# Shaping a nanobody against a DUF2442 protein

The target is a DUF2442 domain-containing protein from a Parachlamydiaceae bacterium.

Target sequence: MSSFRHRPLAKKVEFNEECMSVEFLDGRKIIVPLVYFPRLFQANERERADYVISGGGVGLHWESLDEDISVENLLLGFMDTDGHFSQSA

Starting nanobody, numbered sequentially along the chain: DVQLVESGGGLVNPGGSLRLSCAASGRTVSSLLNGWFRQAPGKEREFVVAIKAPIIIEDAVSLEGRFTISRDNAKNTVYLQINSLRPEDTAVYYCASAPNYDLGYADRADAWDYWGQGTLVTVSS

Modelled complex:
């Protein structure tokens, strides 16, 4: 039986020049352009890689960039009028 | 109040490529969650990929990066580019749309309100 209500949880994050990819424990992947995350877009490779996964996969945190991303907000597609995703939980 | 018509299916050799189209009417594709499912003979319909621009969610394990969703707002059309085709990709491909924005449920067929009639892709073996 397919999982009916399981919320995907982040397993790892990868980057290329244009996009961030968040891989989930269930094997799905979300892909989002970096331009919507200006601090990550401007960060170098080391800064982008220096993240922690919080809450067992519900959040992503970059301490050196003061950046927090909610997996729920990514899945709901919330963006403000300037094209930025909501950062608060 | 949304109608979807798929096209572009056909017979292709292994390793080939194919682009499927999903022409929408009734609402603009930019206001909807758009996605693709497929159903191989004797199997249940399975999720392939969805877009609520600029965000894409895909079944990364089974697709291995070979499937790319895109859209053309001027033509009100959603596309599925399929590369490096394999015999196991043989299926009827369905486009779907929904006003619901929760990408976490995109892999569930019951989360989608509107469906096309399907287009057959056959990869020779």
């Amino acid at each position: 039986m397919s999982s009916f209500r399981h919320r995907p949880l982040a397993k790892k994050v990868e980057f290329n020049e244009e996009c961030m990819s968040v891989e989930f424990l269930d094997g799905r992947k979300i892909i989002v352009p970096l331009v919507y995350f200006p601090r990550l877009f401007q960060a170098n490779e080391r800064e982008r890689a220096d993240y922690v996964i919080s809450g067992g996969g519900v959040g992503l945190h970059w301490e050196s960039l003061d950046e927090d991303i909610s997996v729920e907000n990514l899945l709901l597609g919330f963006m403000d009028t300037d094209g930025h995703f909501s950062q608060s939980a | 109040d949304v109608q979807l018509v798929e096209s572009g299916g056909g017979l292709v050799n292994p390793g080939g490529s194919l682009r499927l189209s999903c022409a929408a009417s009734g609402r603009t594709v930019s206001s909807l969650l758009n996605g693709w499912f497929r159903q191989a003979p004797g199997k249940e319909r399975e999720f392939v990929v969805a877009i609520k621009a600029p965000i894409i969610i895909e079944d990364a394990v089974s697709l291995e990066g070979r499937f790319t969703i895109s859209r053309d707002n001027a033509k009100n059309t959603v596309y599925l580019q399929i590369n490096s085709l394999r015999p196991e990709d043989t299926a009827v491909y369905y486009c779907a749309s929904a006003p619901n924005y929760d990408l976490g449920y995109a892999d569930r067929a019951d989360a989608w309100d509107y469906w096309g009639q399907g287009t057959l892709v056959t990869v020779s073996s």

All the structures and binding outcomes here come from computation, and none has been measured.

## The binder's loops and the target's strand

What happens with N34→L + E58→Y, in CDR1 and CDR2? The mutant ranks far better than the starting design and becomes the parent. Binder position 58 keeps its backbone hydrogen bond with target K29, while its packing shifts from K29 to I31. Nearby, binder A60 releases target G27, and binder V61 and E64 settle against target K29. Position 34 makes no consistent target contact in either form.

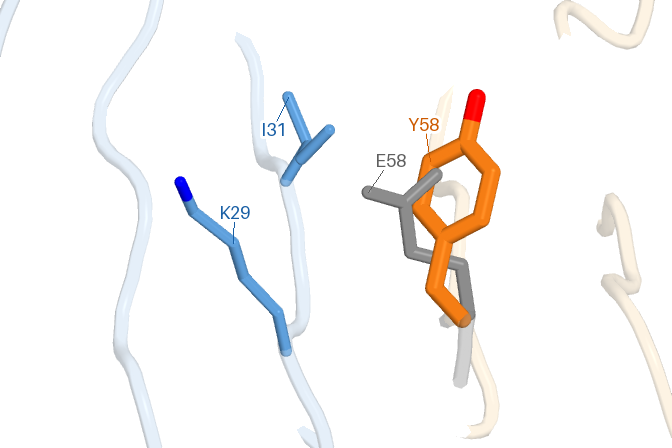
E58→Y, with the old side chain in gray, the new one in orange, and target K29 and I31 in blue. Throughout, dashed lines are the polar contacts of just the one model drawn; the description keeps to bonds found in a majority of the models.

How does I56→R + L103→R fare, with an arginine each in CDR2 and CDR3? It scores far below the parent, and no reliable pose emerges. The parent's I56 and L103 form backbone hydrogen bonds with target I31 and L75, respectively. Charges may suit these greasy neighbors poorly, though either change could be responsible.

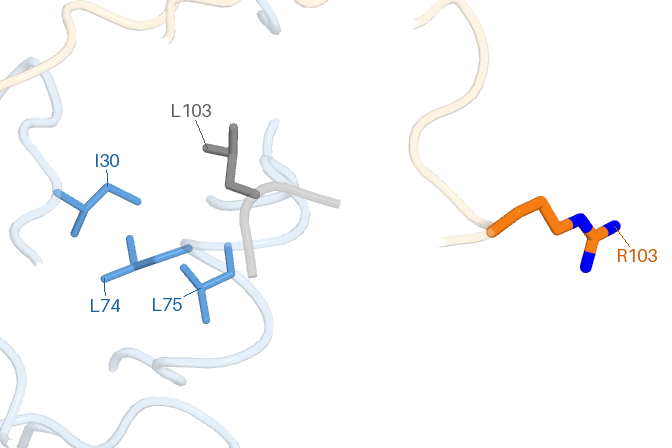
L103→R laid onto the parent's pose, near target I30, L74 and L75.

What about trading charges for hydrophobic groups in those loops, with K52→F + D102→L? The calculation strongly disfavors it and cannot place the binder with confidence. In the parent, K52 grazes target L76 and G77, and D102 rests against L76. A hydrophobic neighbor evidently does not guarantee that a hydrophobic replacement will help.

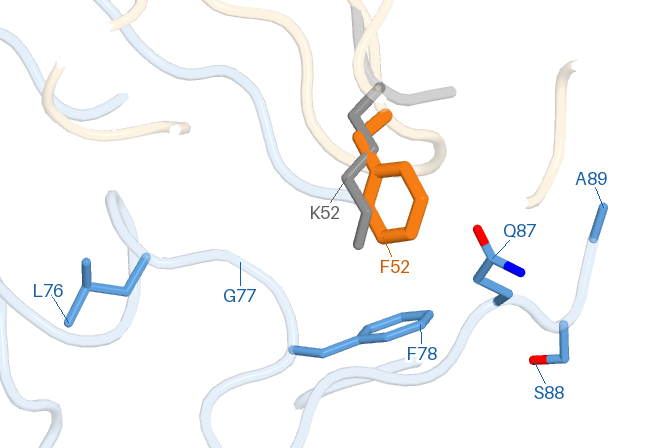
K52→F with target residues including L76, G77 and F78.

Does a change of shape alone, I57→L in CDR2, matter? This mutant ranks better and is the new parent. Isoleucine only brushes target K29, I30 and L75, whereas leucine nestles against I30. Branching farther from the backbone probably fits this hydrophobic patch more closely.

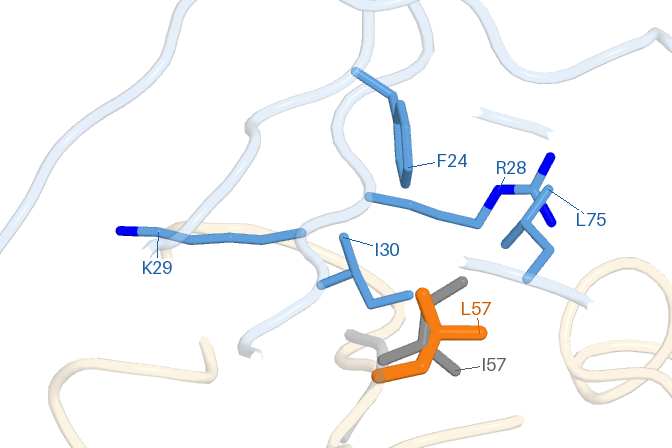
I57→L among target F24, R28, K29, I30 and L75.

What if Y58→E restores the original glutamate? The reversion ranks far worse, showing that tyrosine matters in its own right. Both residues bond to the backbone of target K29 and touch I31, but with glutamate the binder's framework shifts back: A60 regains target G27, while V61 and E64 leave target K29. The aromatic ring may work by influencing how its neighbors sit.

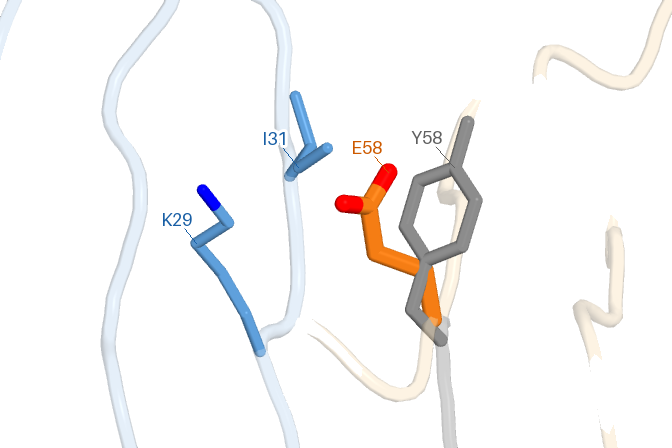
Y58→E beside target K29 and I31.

## CDR3 and the target's N-terminal end

How does the binder respond to R108→L in CDR3? It scores far below the parent. Arginine only skims target F4, leucine only skims target S3, and binder D107 gains packing against target R5. These contacts do not explain so large a drop.

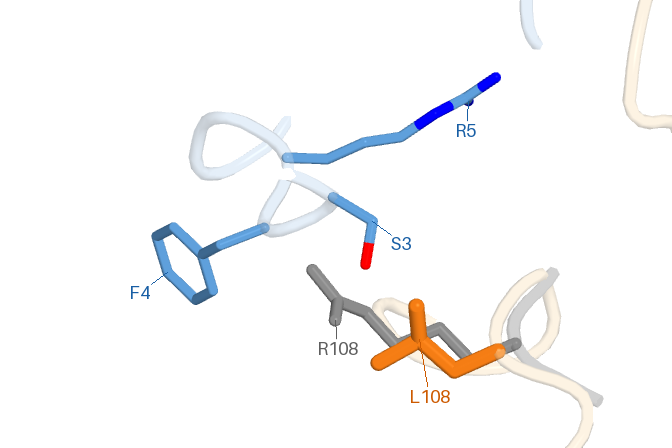
R108→L near target S3, F4 and R5.

And next door, what does D107→Y do? The calculation disfavors it. The binder's aspartate forms salt bridges with target R5 and R28, while tyrosine simply lies against R5. Giving up a negative charge between two arginines is a plausible cost in this parent.

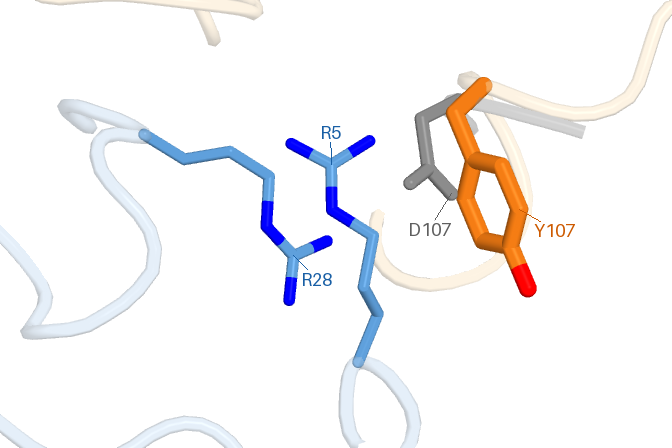
D107→Y with target R5 and R28.

Where does Y105→W + R108→Q, both in CDR3, land? It ranks worse than the parent. Tryptophan reaches target S3 where tyrosine has no lasting contact, but glutamine loses arginine's light touch on target F4. Binder D107 also loses its salt bridge to target R5, which may outweigh the added packing.

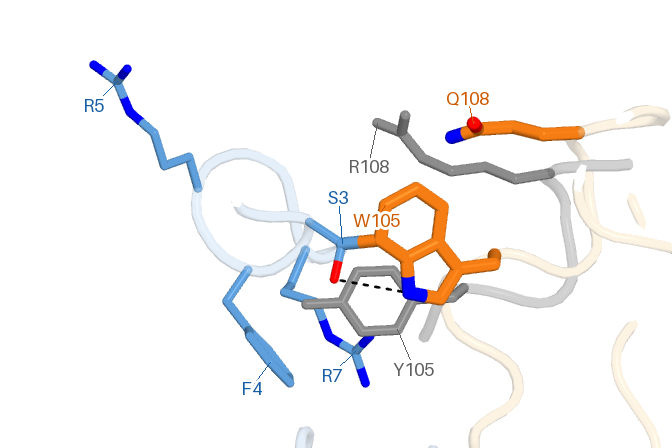
Y105→W + R108→Q near target S3, F4, R5 and R7.

What comes of another CDR3 pair, N100→G + R108→L? This mutant scores below the parent. Position 100 has no stable target contact before or after. Binder L108 now leans on target R5 and binder L57 reaches target L75, but the binder loses D107's salt bridge to target R28 and E64's packing against target I31. All three mutants lacking R108 fall behind, so it may support the loop indirectly.

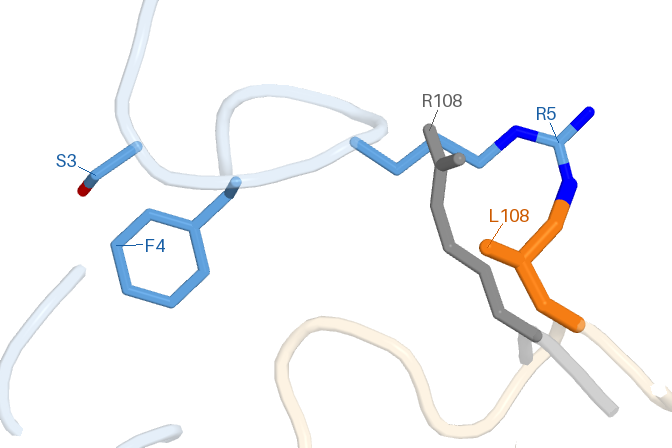
R108→L from the double mutant, with target S3, F4 and R5.

## Around the target's helices and strand

What follows when CDR2 gains a glycine and CDR3 loses one, in P54→G + G104→L? The calculation favors the pair, and both carry forward in the new parent. L104 lies against target L75 and L76, supplying a hydrophobic side chain where glycine has hardly any contact.

G54 gives up proline's packing against target P33 and Y36, but Y36 now hydrogen-bonds to the backbone of binder A53 and touches binder I55. Binder L57 also reaches target L75. These gains appear to outweigh the loss of binder K52's hydrogen bond to target L76 and binder D107's salt bridge to target R28, although neither change is tested alone.

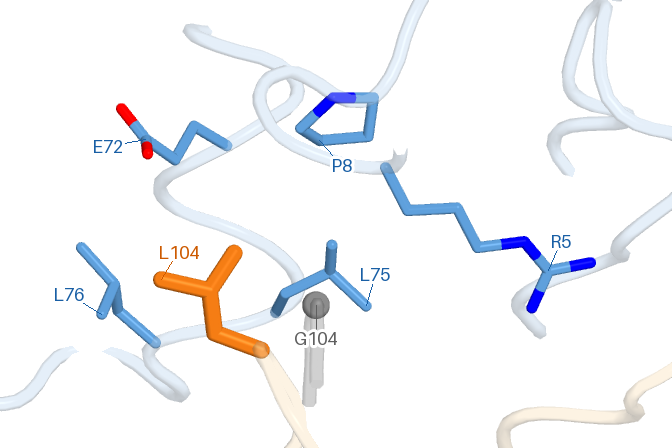
G104→L among target R5, P8, E72, L75 and L76.

How do two conservative changes, I56→L + D107→E, compare with this parent? They rank far worse. L56 keeps the backbone bond to target I31 and adds packing there. E107 touches target R5 and forms a salt bridge with R28, where the parent's D107 no longer holds a contact. However, binder V61 loses target E23, G27 and K29, suggesting that local gains come at the framework's expense.

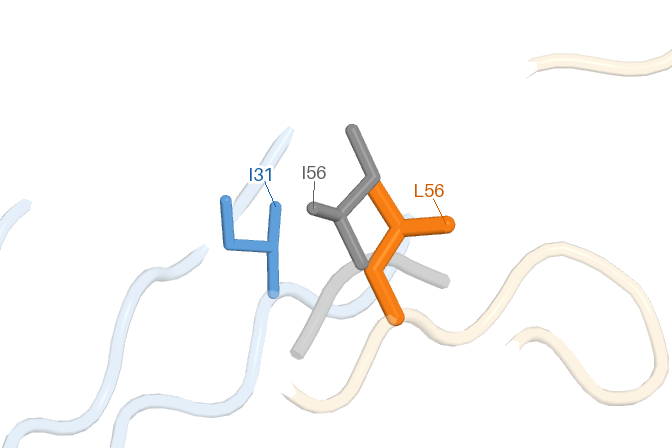
I56→L beside target I31.

What is the effect of A53→G + Y58→W in CDR2? The mutant ranks about level with the parent, which stays. The backbone hydrogen bond to target Y36 passes from binder position 53 to G54. Tryptophan retains the backbone bond with target K29 without tyrosine's packing against I31, so another aromatic seems tolerable, at least in this pairing.

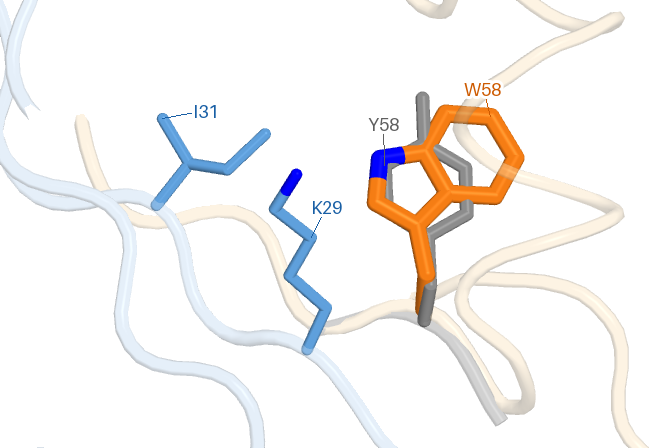
Y58→W beside target K29 and I31.

Does reversing a CDR2 charge with D59→K make a difference? The ranking is essentially unchanged, and the parent is kept. Both side chains make only glancing contact with target G27 and R28, probably too little for charge to count.

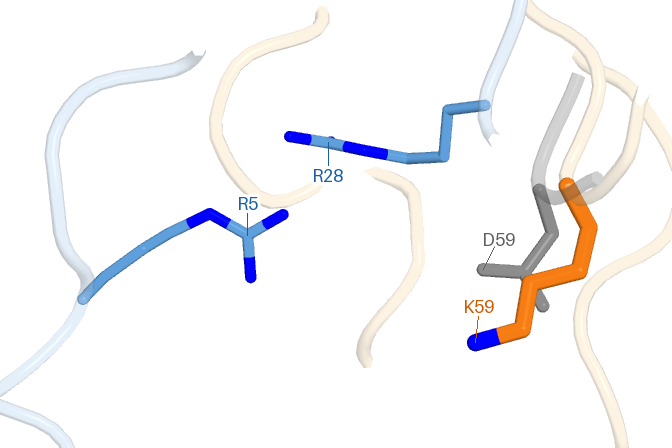
D59→K near target R5 and R28.

What about the adjacent CDR2 changes I56→L + L57→S? They score far below the parent, leaving the pose uncertain. The parent's I56 bonds to the backbone of target I31, and its L57 sits against target I30 and L75. A small, polar serine would probably leave that patch uncovered, though I56→L may share the blame.

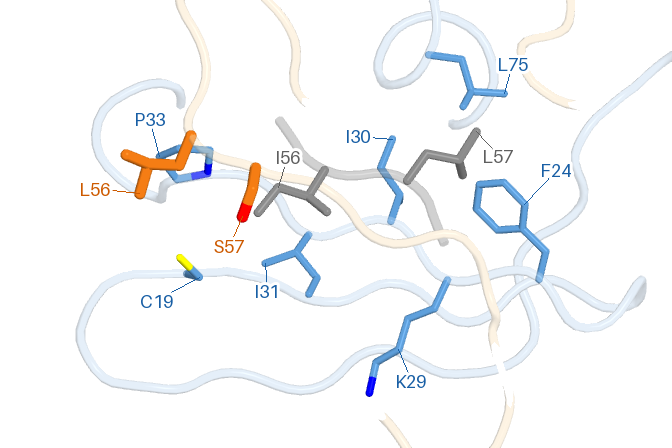
I56→L + L57→S laid onto the parent's pose, near target residues including I30, I31 and L75.

## The surface around target L75 and L76

How does L57→Q + L103→A, spanning CDR2 and CDR3, turn out? It is heavily disfavored, with no dependable pose. Both of the parent's leucines touch target L75, so making one polar and shortening the other plausibly strips hydrophobic cover from the same spot.

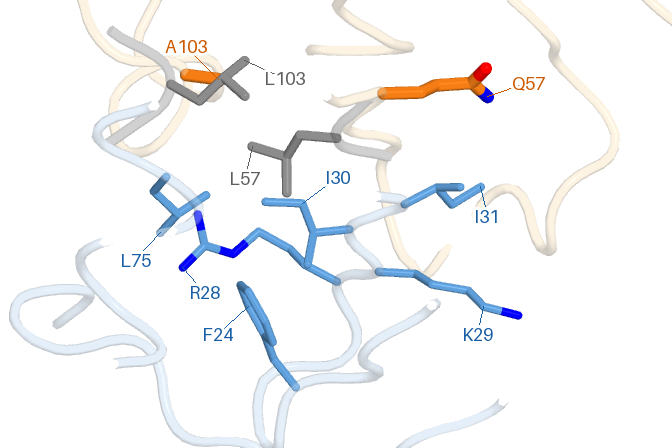
L57→Q + L103→A laid onto the parent's pose, near target residues including F24, I30 and L75.

What does a CDR3 charge reversal, D102→R, bring? The mutant ranks far worse. Aspartate rests against target L76, which arginine scarcely reaches. Farther away, binder V61 loses its packing against target E23 and K29, and binder E64 its packing against K29, hinting that the change disturbs the binder's overall seating.

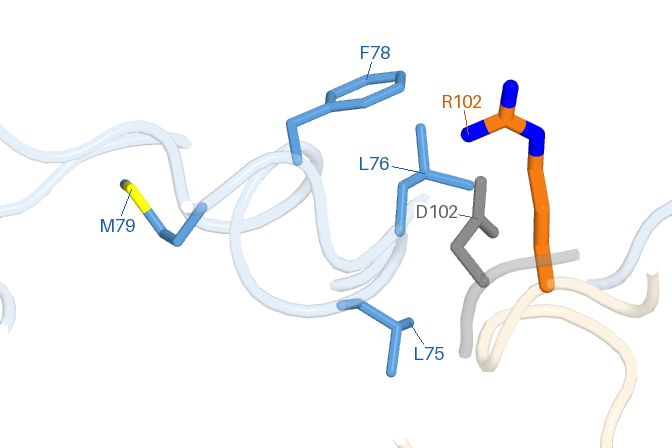
D102→R with target L75, L76, F78 and M79.

Where does L57→E + Y58→W leave CDR2? The mutant scores far below the parent and has no trustworthy pose. The parent's L57 covers target I30 and L75, while its Y58 lies along target K29 and I31. Since W58 is tolerated alongside G53, the likelier problem is glutamate's charge on a hydrophobic patch.

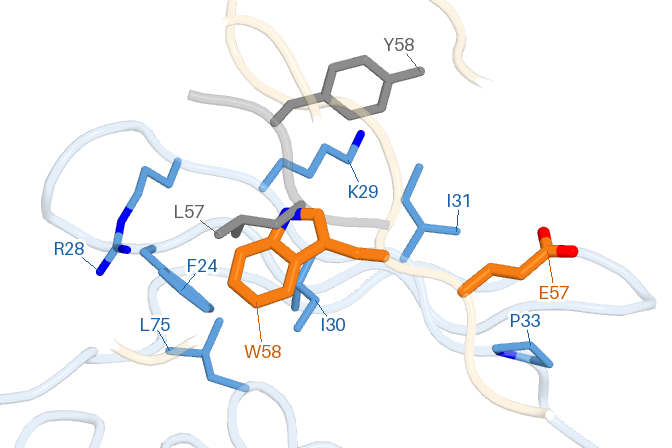
L57→E + Y58→W laid onto the parent's pose, near target residues including K29, I30, I31 and L75.

How does a shorter hydrophobic side chain, L103→V, do in CDR3? It ranks worse than the parent. Leucine packs against target L75 and shares a backbone hydrogen bond with it, whereas valine loses both and merely brushes target M79. Reach and shape seem to matter as well as hydrophobicity.

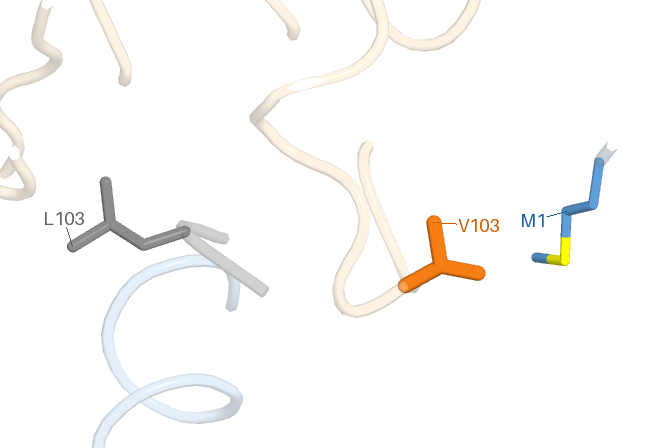
L103→V with target M1, the parent laid onto the mutant's pose.

## The whole interface

The best design carries N34→L + P54→G + I57→L + E58→Y + G104→L. It ranks far better than the start, and its interface is predicted with confidence.

Its sequence: DVQLVESGGGLVNPGGSLRLSCAASGRTVSSLLLGWFRQAPGKEREFVVAIKAGIILYDAVSLEGRFTISRDNAKNTVYLQINSLRPEDTAVYYCASAPNYDLLYADRADAWDYWGQGTLVTVSS

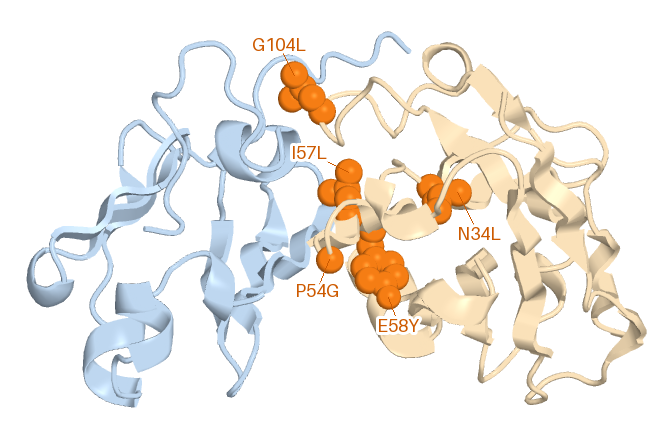
The final complex, with the target in pale blue, the binder in pale orange, and side chains that differ from the start as orange spheres.

The predictions favor a binder that pairs its backbone with the target's strand: binder I56, Y58 and V61 bond to target I31, K29 and G27, respectively. Tyrosine is strongly preferred to glutamate at 58. Framework residues V61 and E64 add packing against target K29, with a salt bridge from E64, and every modelled pose that loses V61's packing there ranks far worse.

They also favor hydrophobic cover over target I30, Y36, L75 and L76, supplied by binder I55 and leucines at 57, 103 and 104. Single changes support leucine at 57 and 103, while L104 is supported only together with G54. Binder D102 and R108 are worth keeping, even though their contacts look modest.

The changes to avoid, by these predictions, are polar or charged residues at binder positions 57 and 103 and replacements for I56, all tested only in pairs, along with a shorter side chain at 103. Extra contacts with the target's N-terminal end bring no predicted gain, so the strand pairing and the hydrophobic patch come first.